Q: The target is glucose-1-phosphate thymidylyltransferase from Kryptobacter tengchongensis.

Target sequence: MFVGLTMGDHSKSGINLMFNTGTVVGVSCNIYGAGLPPKFIPSFSWGGAEDGFVTYRIDKAIEVAKRVMARRKVQFTEVDEKLFRKVFELTQEERERNGVKD

Starting binder: QSLRISAEEFDRQVERLLESVPPDLRVIVRGRYSALVYLINGGPPNASQVEHMRELAESDAPEEYREQAREFLAAQ

Computed backbone of the complex, before any changes:
């Protein structure tokens, strides 16, 4: 069980979040707050159990990905951007079905 | 600390992604996406991610991709 979180220079992970056993979380999510999130959190979701979820804007997700990879000395390439944007497109219907707002 | 995609969801995303990829590029796309998910969502990698990187390292892809895959595997 795990949570991804980025909320500033010294942001902590969402360890304080409670997850159901078997929770499935997609790629590039930002999950925060208290409570029990849903068992399925689609890729590119931003939010939490209490506030609900909105779509993690793709341009911001790419910006964050570039910074995360740069800290590990890995270049974010044009191929990576195309892959990220394609997965974002492919997961839109899942976000809609699961109540993730735009 | 780190957000990991489930192996089941990862495999579904790869399957969907590959539908639009020519067959000769699929080993590169599988490997590169596996690396992206590892770097963004965090580790440790799931079995599919490791297999995709091994497949890329052993392929006829350009050396840059194969070298990156070998570095990934050595770090595991």
């Amino acid at each position: 069980m795990f949570v991804g979180l980025t909320m500033g220079d010294h942001s902590k992970s969402g360890i304080n979040l409670m997850f159901n056993t078997g929770t499935v979380v997609g790629v590039s999510c930002n999950i925060y707050g208290a409570g029990l999130p849903p068992k399925f959190i689609p890729s590119f979701s931003w939010g939490g159990a209490e506030d609900g979820f909105v779509t993690y804007r793709i341009d911001k997700a790419i910006e964050v990905a570039k910074r995360v990879m740069a800290r590990r000395k890995v270049q974010f390439t044009e191929v990576d951007e195309k892959l990220f944007r394609k997965v974002f497109e492919l997961t839109q219907e899942e976000r809609e079905r699961n109540g993730v707002k735009d | 600390q780190s957000l990991r995609i489930s192996a089941e969801e990862f495999d579904r995303q790869v399957e969907r992604l590959l539908e639009s990829v020519p067959p000769d590029l699929r080993v590169i796309v599988r490997g590169r996406y596996s690396a992206l998910v590892y770097l963004i969502n965090g580790g440790p990698p799931n079995a599919s991610q490791v297999e995709h990187m091994r497949e890329l390292a052993e392929s006829d892809a350009p050396e840059e991709y194969r070298e990156q895959a070998r570095e990934f595997l050595a770090a595991q």

A: All structures and binding outcomes here come from a prediction model, and none is measured in an assay.

Q: With the starting binder as parent, what do L17I, R32N and L39F do?

A: Together they are predicted to diminish binding sharply. In the parent, Leu17 lies against target Leu83, Lys86 and Val87, and Leu39 against target Met69, Arg72 and Val74. Binder Arg32 forms a salt bridge with target Asp80 and hydrogen-bonds to the backbone of target Gln75. The variant has no reliable pose, and no single mutation can be blamed.

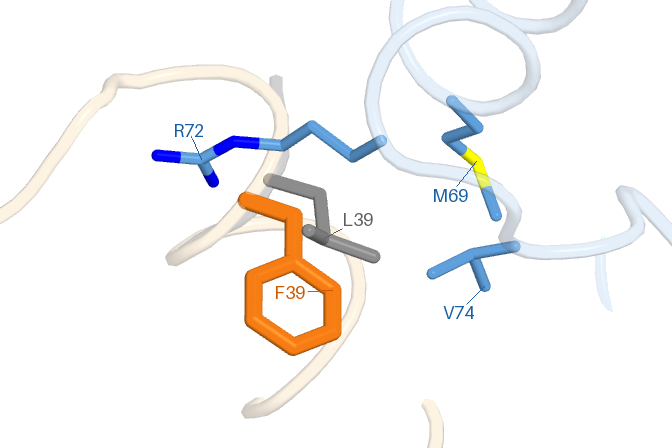
L39F overlaid on the parent's pose near target Met69, Arg72 and Val74, with the old side chain gray, the new one orange and target residues blue. Only one of the repeated predictions is pictured each time, with dashes for its possible hydrogen bonds; only those that persist from model to model count as bonds in the text.

Q: What about I5R, L36I and Y38F?

A: Predicted binding is essentially unchanged, so the parent stays. The pose shifts, and binder Ile36 keeps target Met69, Asp80 and Phe84 while losing Phe76 and Leu83. Binder Arg5 gives up isoleucine's contact with target Gly26, and position 38 loses a faint touch on target Arg72. Another aliphatic residue seems tolerable at 36.

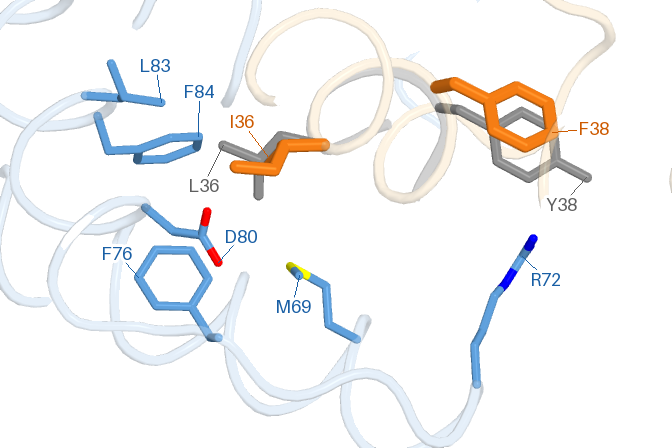
L36I and Y38F near target Met69, Arg72, Asp80 and Phe84.

Q: And N41H?

A: It leaves predicted binding about level and is not kept. Binder Asn41 hydrogen-bonds to the backbone of target Gly26 and Ser28, whereas histidine only retains the contact with target Val27. Those bonds appear dispensable, though a new contact between binder Leu3 and target Leu5 may compensate.

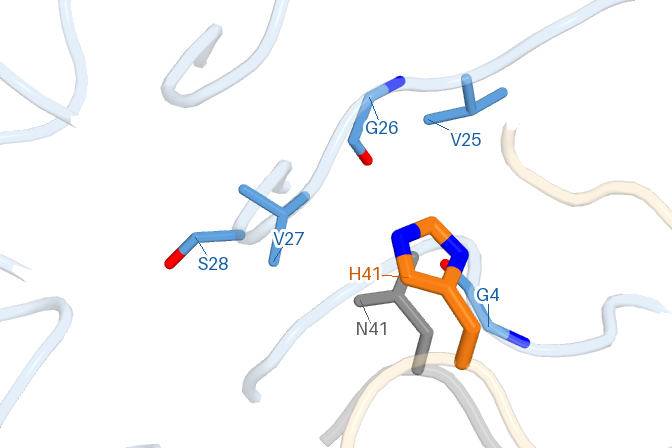
N41H beside target Gly26, Val27 and Ser28.

Q: How does L17M fare?

A: It is predicted to diminish binding greatly. Binder Leu17 rests on the target helix carrying Leu83 and Val87, and with methionine the model finds no convincing placement. Both are hydrophobic, so leucine's compact, branched shape probably matters.

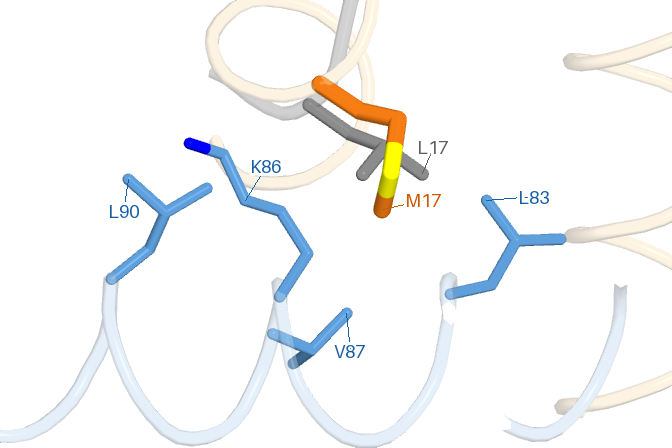
L17M near target Leu83, Lys86, Val87 and Leu90.

Q: What does L36N do?

A: This mutation is predicted to diminish binding severely. Binder Leu36 sits among target Met69, Phe76, Leu83 and Phe84, and the variant has no dependable pose. A polar amide would likely shed its water there without finding good hydrogen-bond partners.

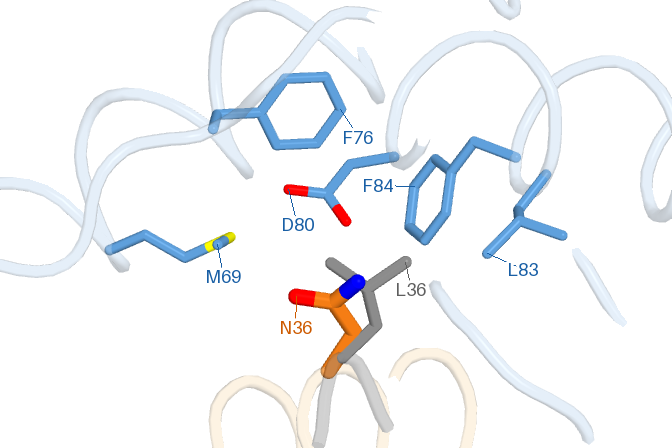
L36N overlaid on the parent's pose among target Met69, Phe76, Leu83 and Phe84.

Q: What comes of R4W, R16M and R32N?

A: The set is predicted to diminish binding steeply. In the parent, Arg4 grazes target Val25, Arg16 leans on target Leu90, and Arg32 pairs with target Asp80. The variant's placement is uncertain. Losing that salt bridge is a plausible cause, but the binder also sheds two other positive charges.

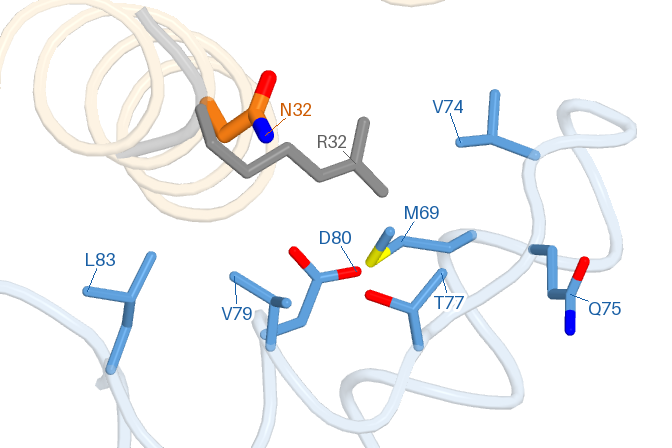
R32N overlaid on the parent's pose near target Gln75, Asp80 and Leu83.

Q: How about L3F, V37F and N41D?

A: They are predicted to diminish binding by a wide margin, leaving no trustworthy pose. The parent's Leu3 touches target Val3, Gly4 and Val25, while its Val37 and Asn41 face target Val27. Added aromatic bulk could crowd this region, or aspartate could sit poorly by backbone carbonyls; the round cannot separate these.

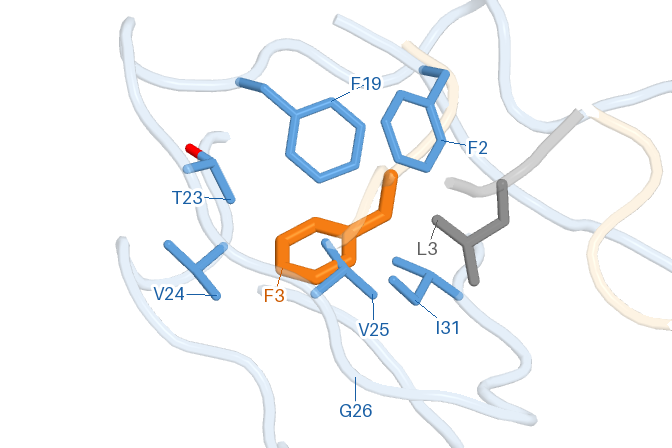
L3F overlaid on the parent's pose near target Phe19, Val25 and Ile31.

Q: What happens with R32A?

A: On its own, it is predicted to diminish binding sharply, and the binder no longer docks convincingly. Alanine can neither pair with target Asp80 nor reach the backbone of target Gln75, suggesting that arginine's long, charged side chain is an anchor.

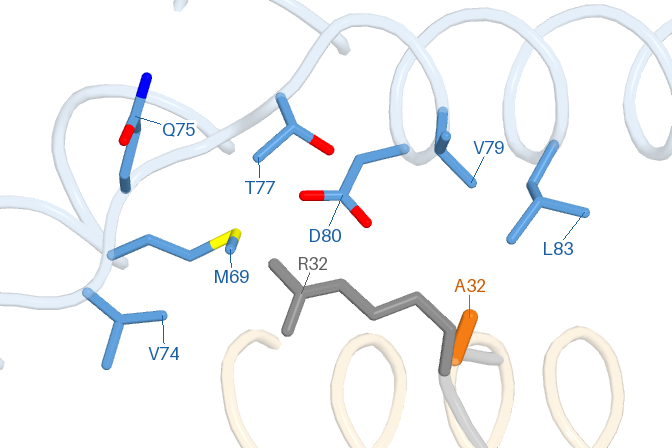
R32A overlaid on the parent's pose near target Gln75, Asp80 and Leu83.

Q: And L36F?

A: It is predicted to diminish binding, though less than L36N. Again no pose is reliable. Phenylalanine keeps the hydrophobic character, but its rigid ring may not fit where leucine nestles between target Met69 and Phe84.

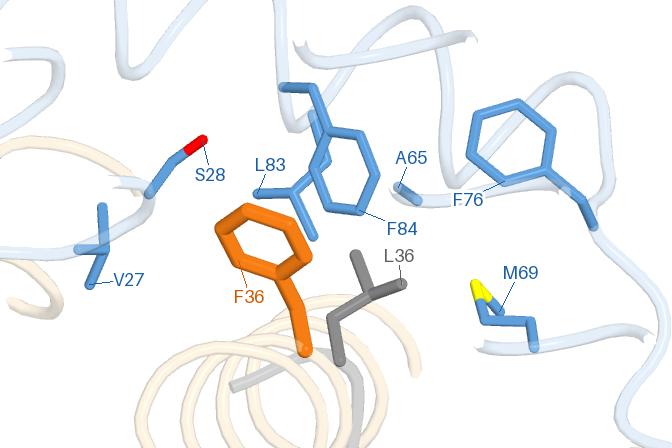
L36F among target Met69, Phe76, Leu83 and Phe84.

Q: What do L3I, E9D and L36F give?

A: The combination is predicted to diminish binding greatly, with no settled pose. It reshapes binder Leu3 beside target Val25 and shortens binder Glu9, which touches target Val24 and Phe40, without removing its charge near target Glu94. L36F is unfavorable alone, and the others evidently do not rescue it.

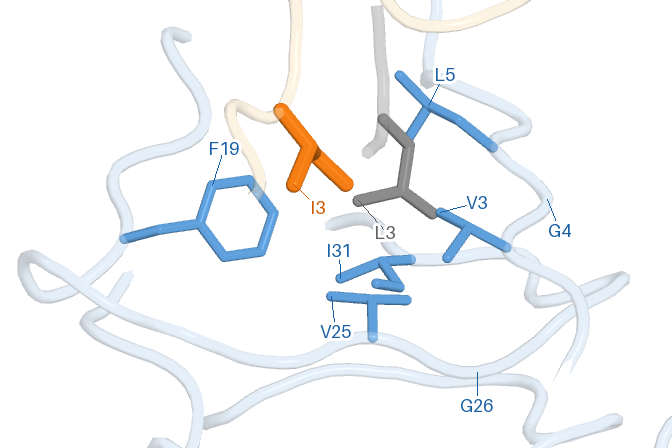
L3I near target Val3, Gly4 and Val25.

Q: What about Q1K, R4Q, I5M and R32Q?

A: These are predicted to diminish binding heavily, and the placement becomes unreliable. Binder Gln1 and Arg4 only skim the target, and Ile5 rests on target Gly26. The likeliest culprit is R32Q, since neutral glutamine cannot form the salt bridge with target Asp80, but it is not isolated.

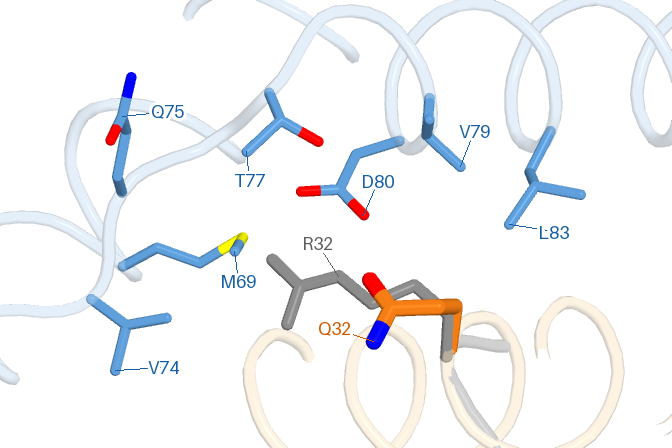
R32Q overlaid on the parent's pose near target Gln75, Asp80 and Leu83.

Q: How does I5L fare?

A: It makes no appreciable difference to predicted binding, so the starting binder remains the parent. Leucine keeps the contact with target Gly26, and its backbone gains a hydrogen bond to that of target Val25. An extra bond does not guarantee a gain.

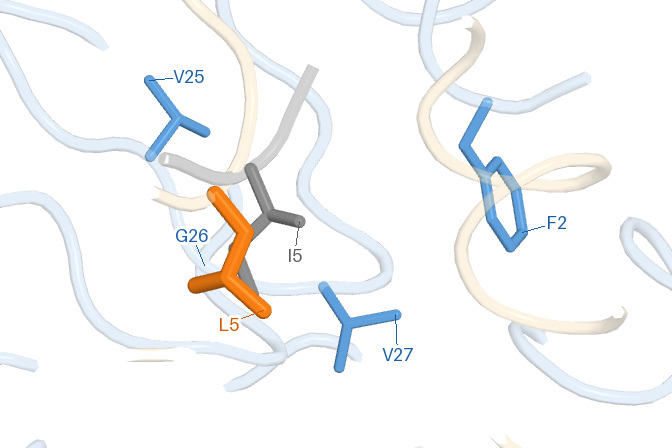
I5L beside target Val25, Gly26 and Val27.

Q: What comes of S34A, I40L and N41E?

A: They are predicted to boost binding, and all three pass into the new parent. Binder Leu40 keeps target Ala65, Val68 and Phe84, trading Ser28 for the more hydrophobic Met69. Binder Glu41 loses asparagine's backbone bonds, while binder Ser6 gains hydrogen bonds to the backbone of target Thr23 and Val25. Binder Ala34 makes no lasting contact but may stabilize its helix. The credit cannot be divided.

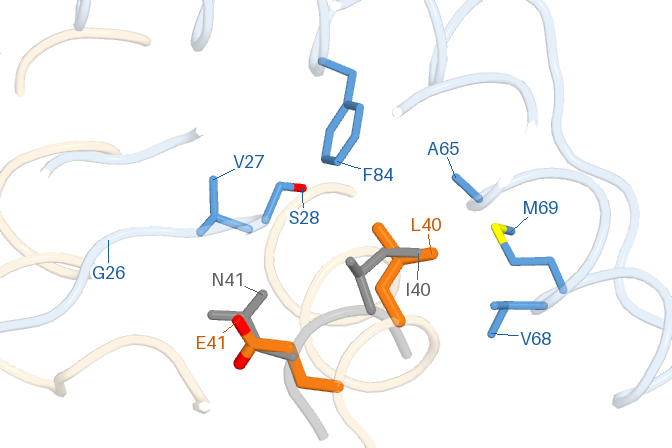
I40L and N41E near target Val27, Ser28, Ala65, Val68, Met69 and Phe84.

Q: On that parent, what do L36Y, V37W, E41A and Q68I do?

A: They are predicted to diminish binding sharply, and no credible pose emerges. The parent's Val37, Glu41 and Gln68 touch the target only lightly, whereas its Leu36 sits against target Met69, Phe76 and Phe84. Tyrosine may be too bulky there, as phenylalanine seems to be, though the other mutations could contribute.

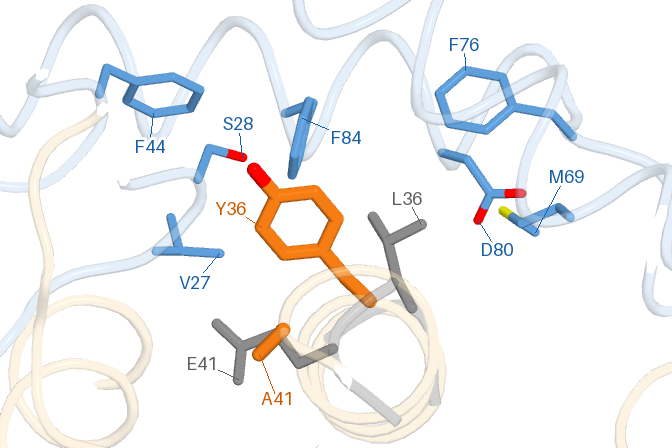
L36Y and E41A overlaid on the parent's pose near target Val27, Ser28, Met69 and Phe84.

Q: And A35L?

A: It is predicted to boost binding greatly and is carried forward. Alanine makes no stable contact, and leucine merely brushes target Val74, too little to explain the gain. Elsewhere, binder Tyr65 now rests on and hydrogen-bonds to target Thr77, while binder Ser6 loses some bonds. Leucine may act indirectly, by adjusting how the binder's helices sit.

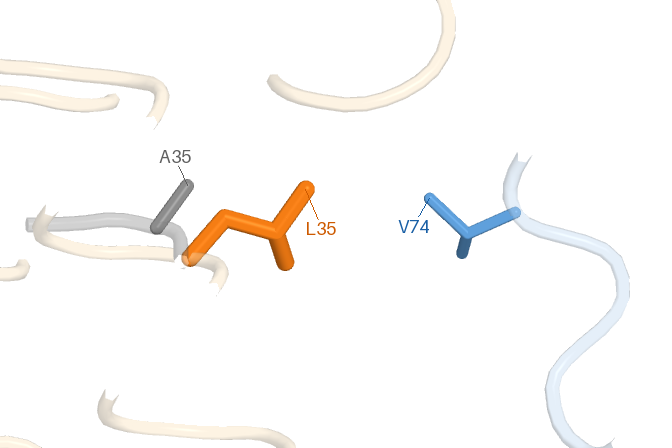
A35L beside target Val74.

Q: What about L3Y, R30K, N46F and Q68E?

A: This set is predicted to boost binding and becomes the parent. Binder Tyr3 keeps leucine's contacts with target Val25 and Ile31 and extends to Pro37, a natural partner for an aromatic ring. Binder Glu68 still lies against target Val74, and positions 30 and 46 stay clear of the target. Binder Glu41 also gains a hydrogen bond to the backbone of target Ser28. Tyrosine is a plausible contributor, but is not tested alone.

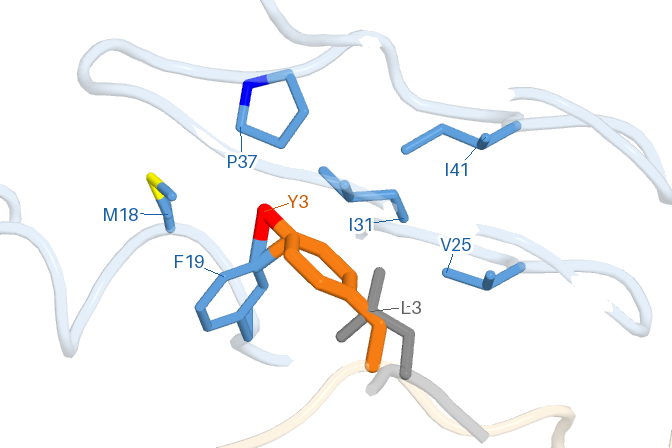
L3Y near target Val25, Ile31 and Pro37.

Q: What do Y3L, L25Q, L35A and L40I give?

A: They are predicted to diminish binding, so the parent stands. Three of them undo earlier mutations: binder position 3 trades target Pro37 for Phe19, position 35 leaves target Val74, and position 40 loses target Val68. Binder Arg32 also loses its bond to target Gln75. Binder position 25 is off the interface, though glutamine could disturb the fold.

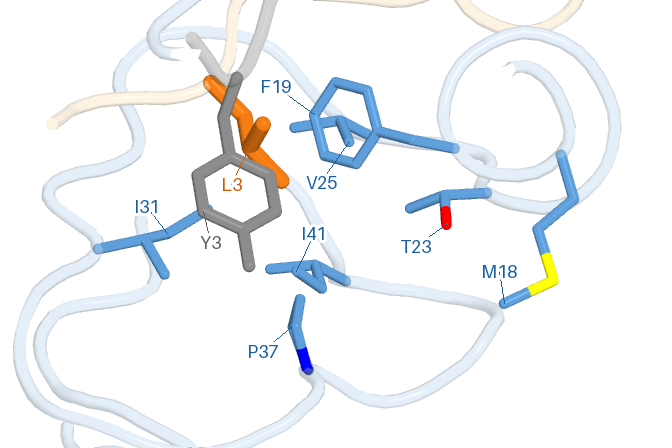
Y3L near target Phe19, Val25, Ile31 and Pro37.

Q: How does R32H fare?

A: It is predicted to diminish binding severely. Histidine hydrogen-bonds to target Asp80 and touches target Leu83, but the salt bridge and the bond to target Gln75 are gone. Binder Leu36 also slips off target Phe84. A shorter, mostly neutral side chain apparently cannot replace arginine.

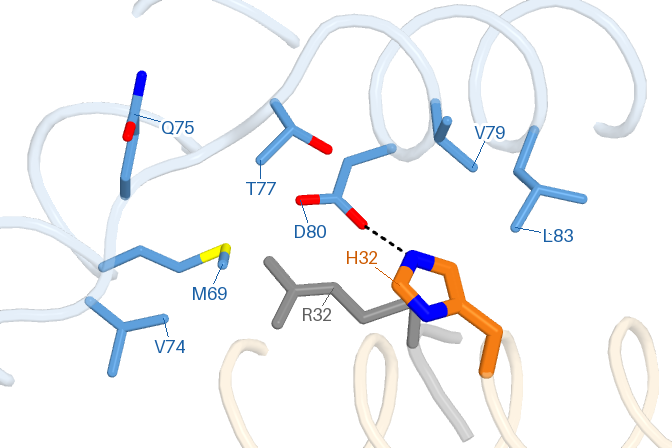
R32H near target Gln75, Asp80 and Leu83.

Q: And Q13L, L40F, Y65H and E68A?

A: Together they are predicted to diminish binding greatly. Binder Leu13 swaps a hydrogen bond to target Ser43 for contact with target Val27, His65 lacks tyrosine's bond to target Thr77, and Ala68 scarcely reaches target Val74. Binder Phe40 adds target Met69 to leucine's contacts. The lost hydrogen bonds may outweigh the new hydrophobic contacts, or the ring may crowd its site.

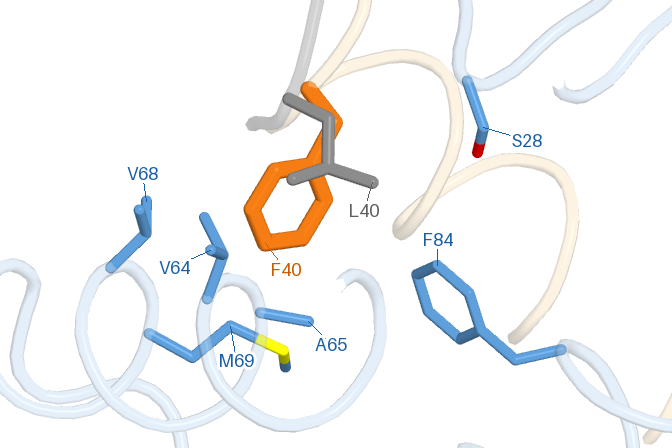
L40F among target Ala65, Val68, Met69 and Phe84.

Q: Which design is best overall?

A: The one carrying L3Y, R30K, S34A, A35L, I40L, N41E, N46F and Q68E. It is predicted to bind far better than the start, with a confidently modelled interface.

Its sequence: QSYRISAEEFDRQVERLLESVPPDLRVIVKGRYALLVYLLEGGPPFASQVEHMRELAESDAPEEYREEAREFLAAQ

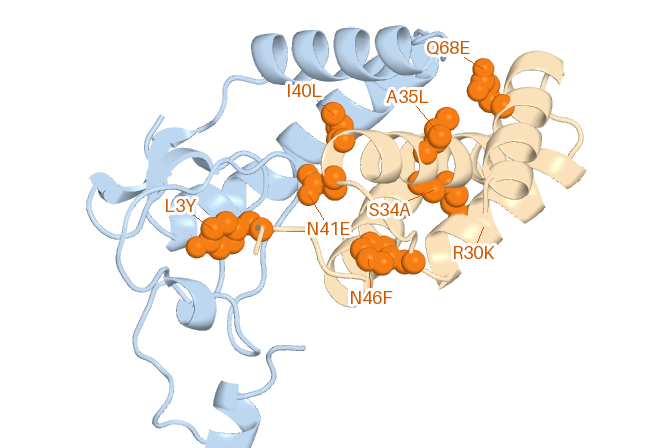
The whole final complex, with the target pale blue, the binder pale orange and side chains that differ from the start as orange spheres.

Q: What does this target want from a binder?

A: The predictions favor aliphatic side chains against the target's helices: binder Leu36 and Leu40 over target Ala65, Val68, Met69 and Phe84, and binder Leu17 against target Val87 and Leu90. Beside that patch, they favor arginine at binder position 32, reaching target Asp80 and Gln75. Leucine at 35 gives a large predicted gain despite little direct contact.

Less certain, because never isolated, are binder Tyr3 by target Pro37 and the hydrogen bonds from binder Gln13 to target Ser43 and from binder Tyr65 to target Thr77. Binder positions 5 and 41 tolerate some variety. The predictions argue against replacing Arg32, putting methionine at 17, or placing a polar or aromatic residue at 36.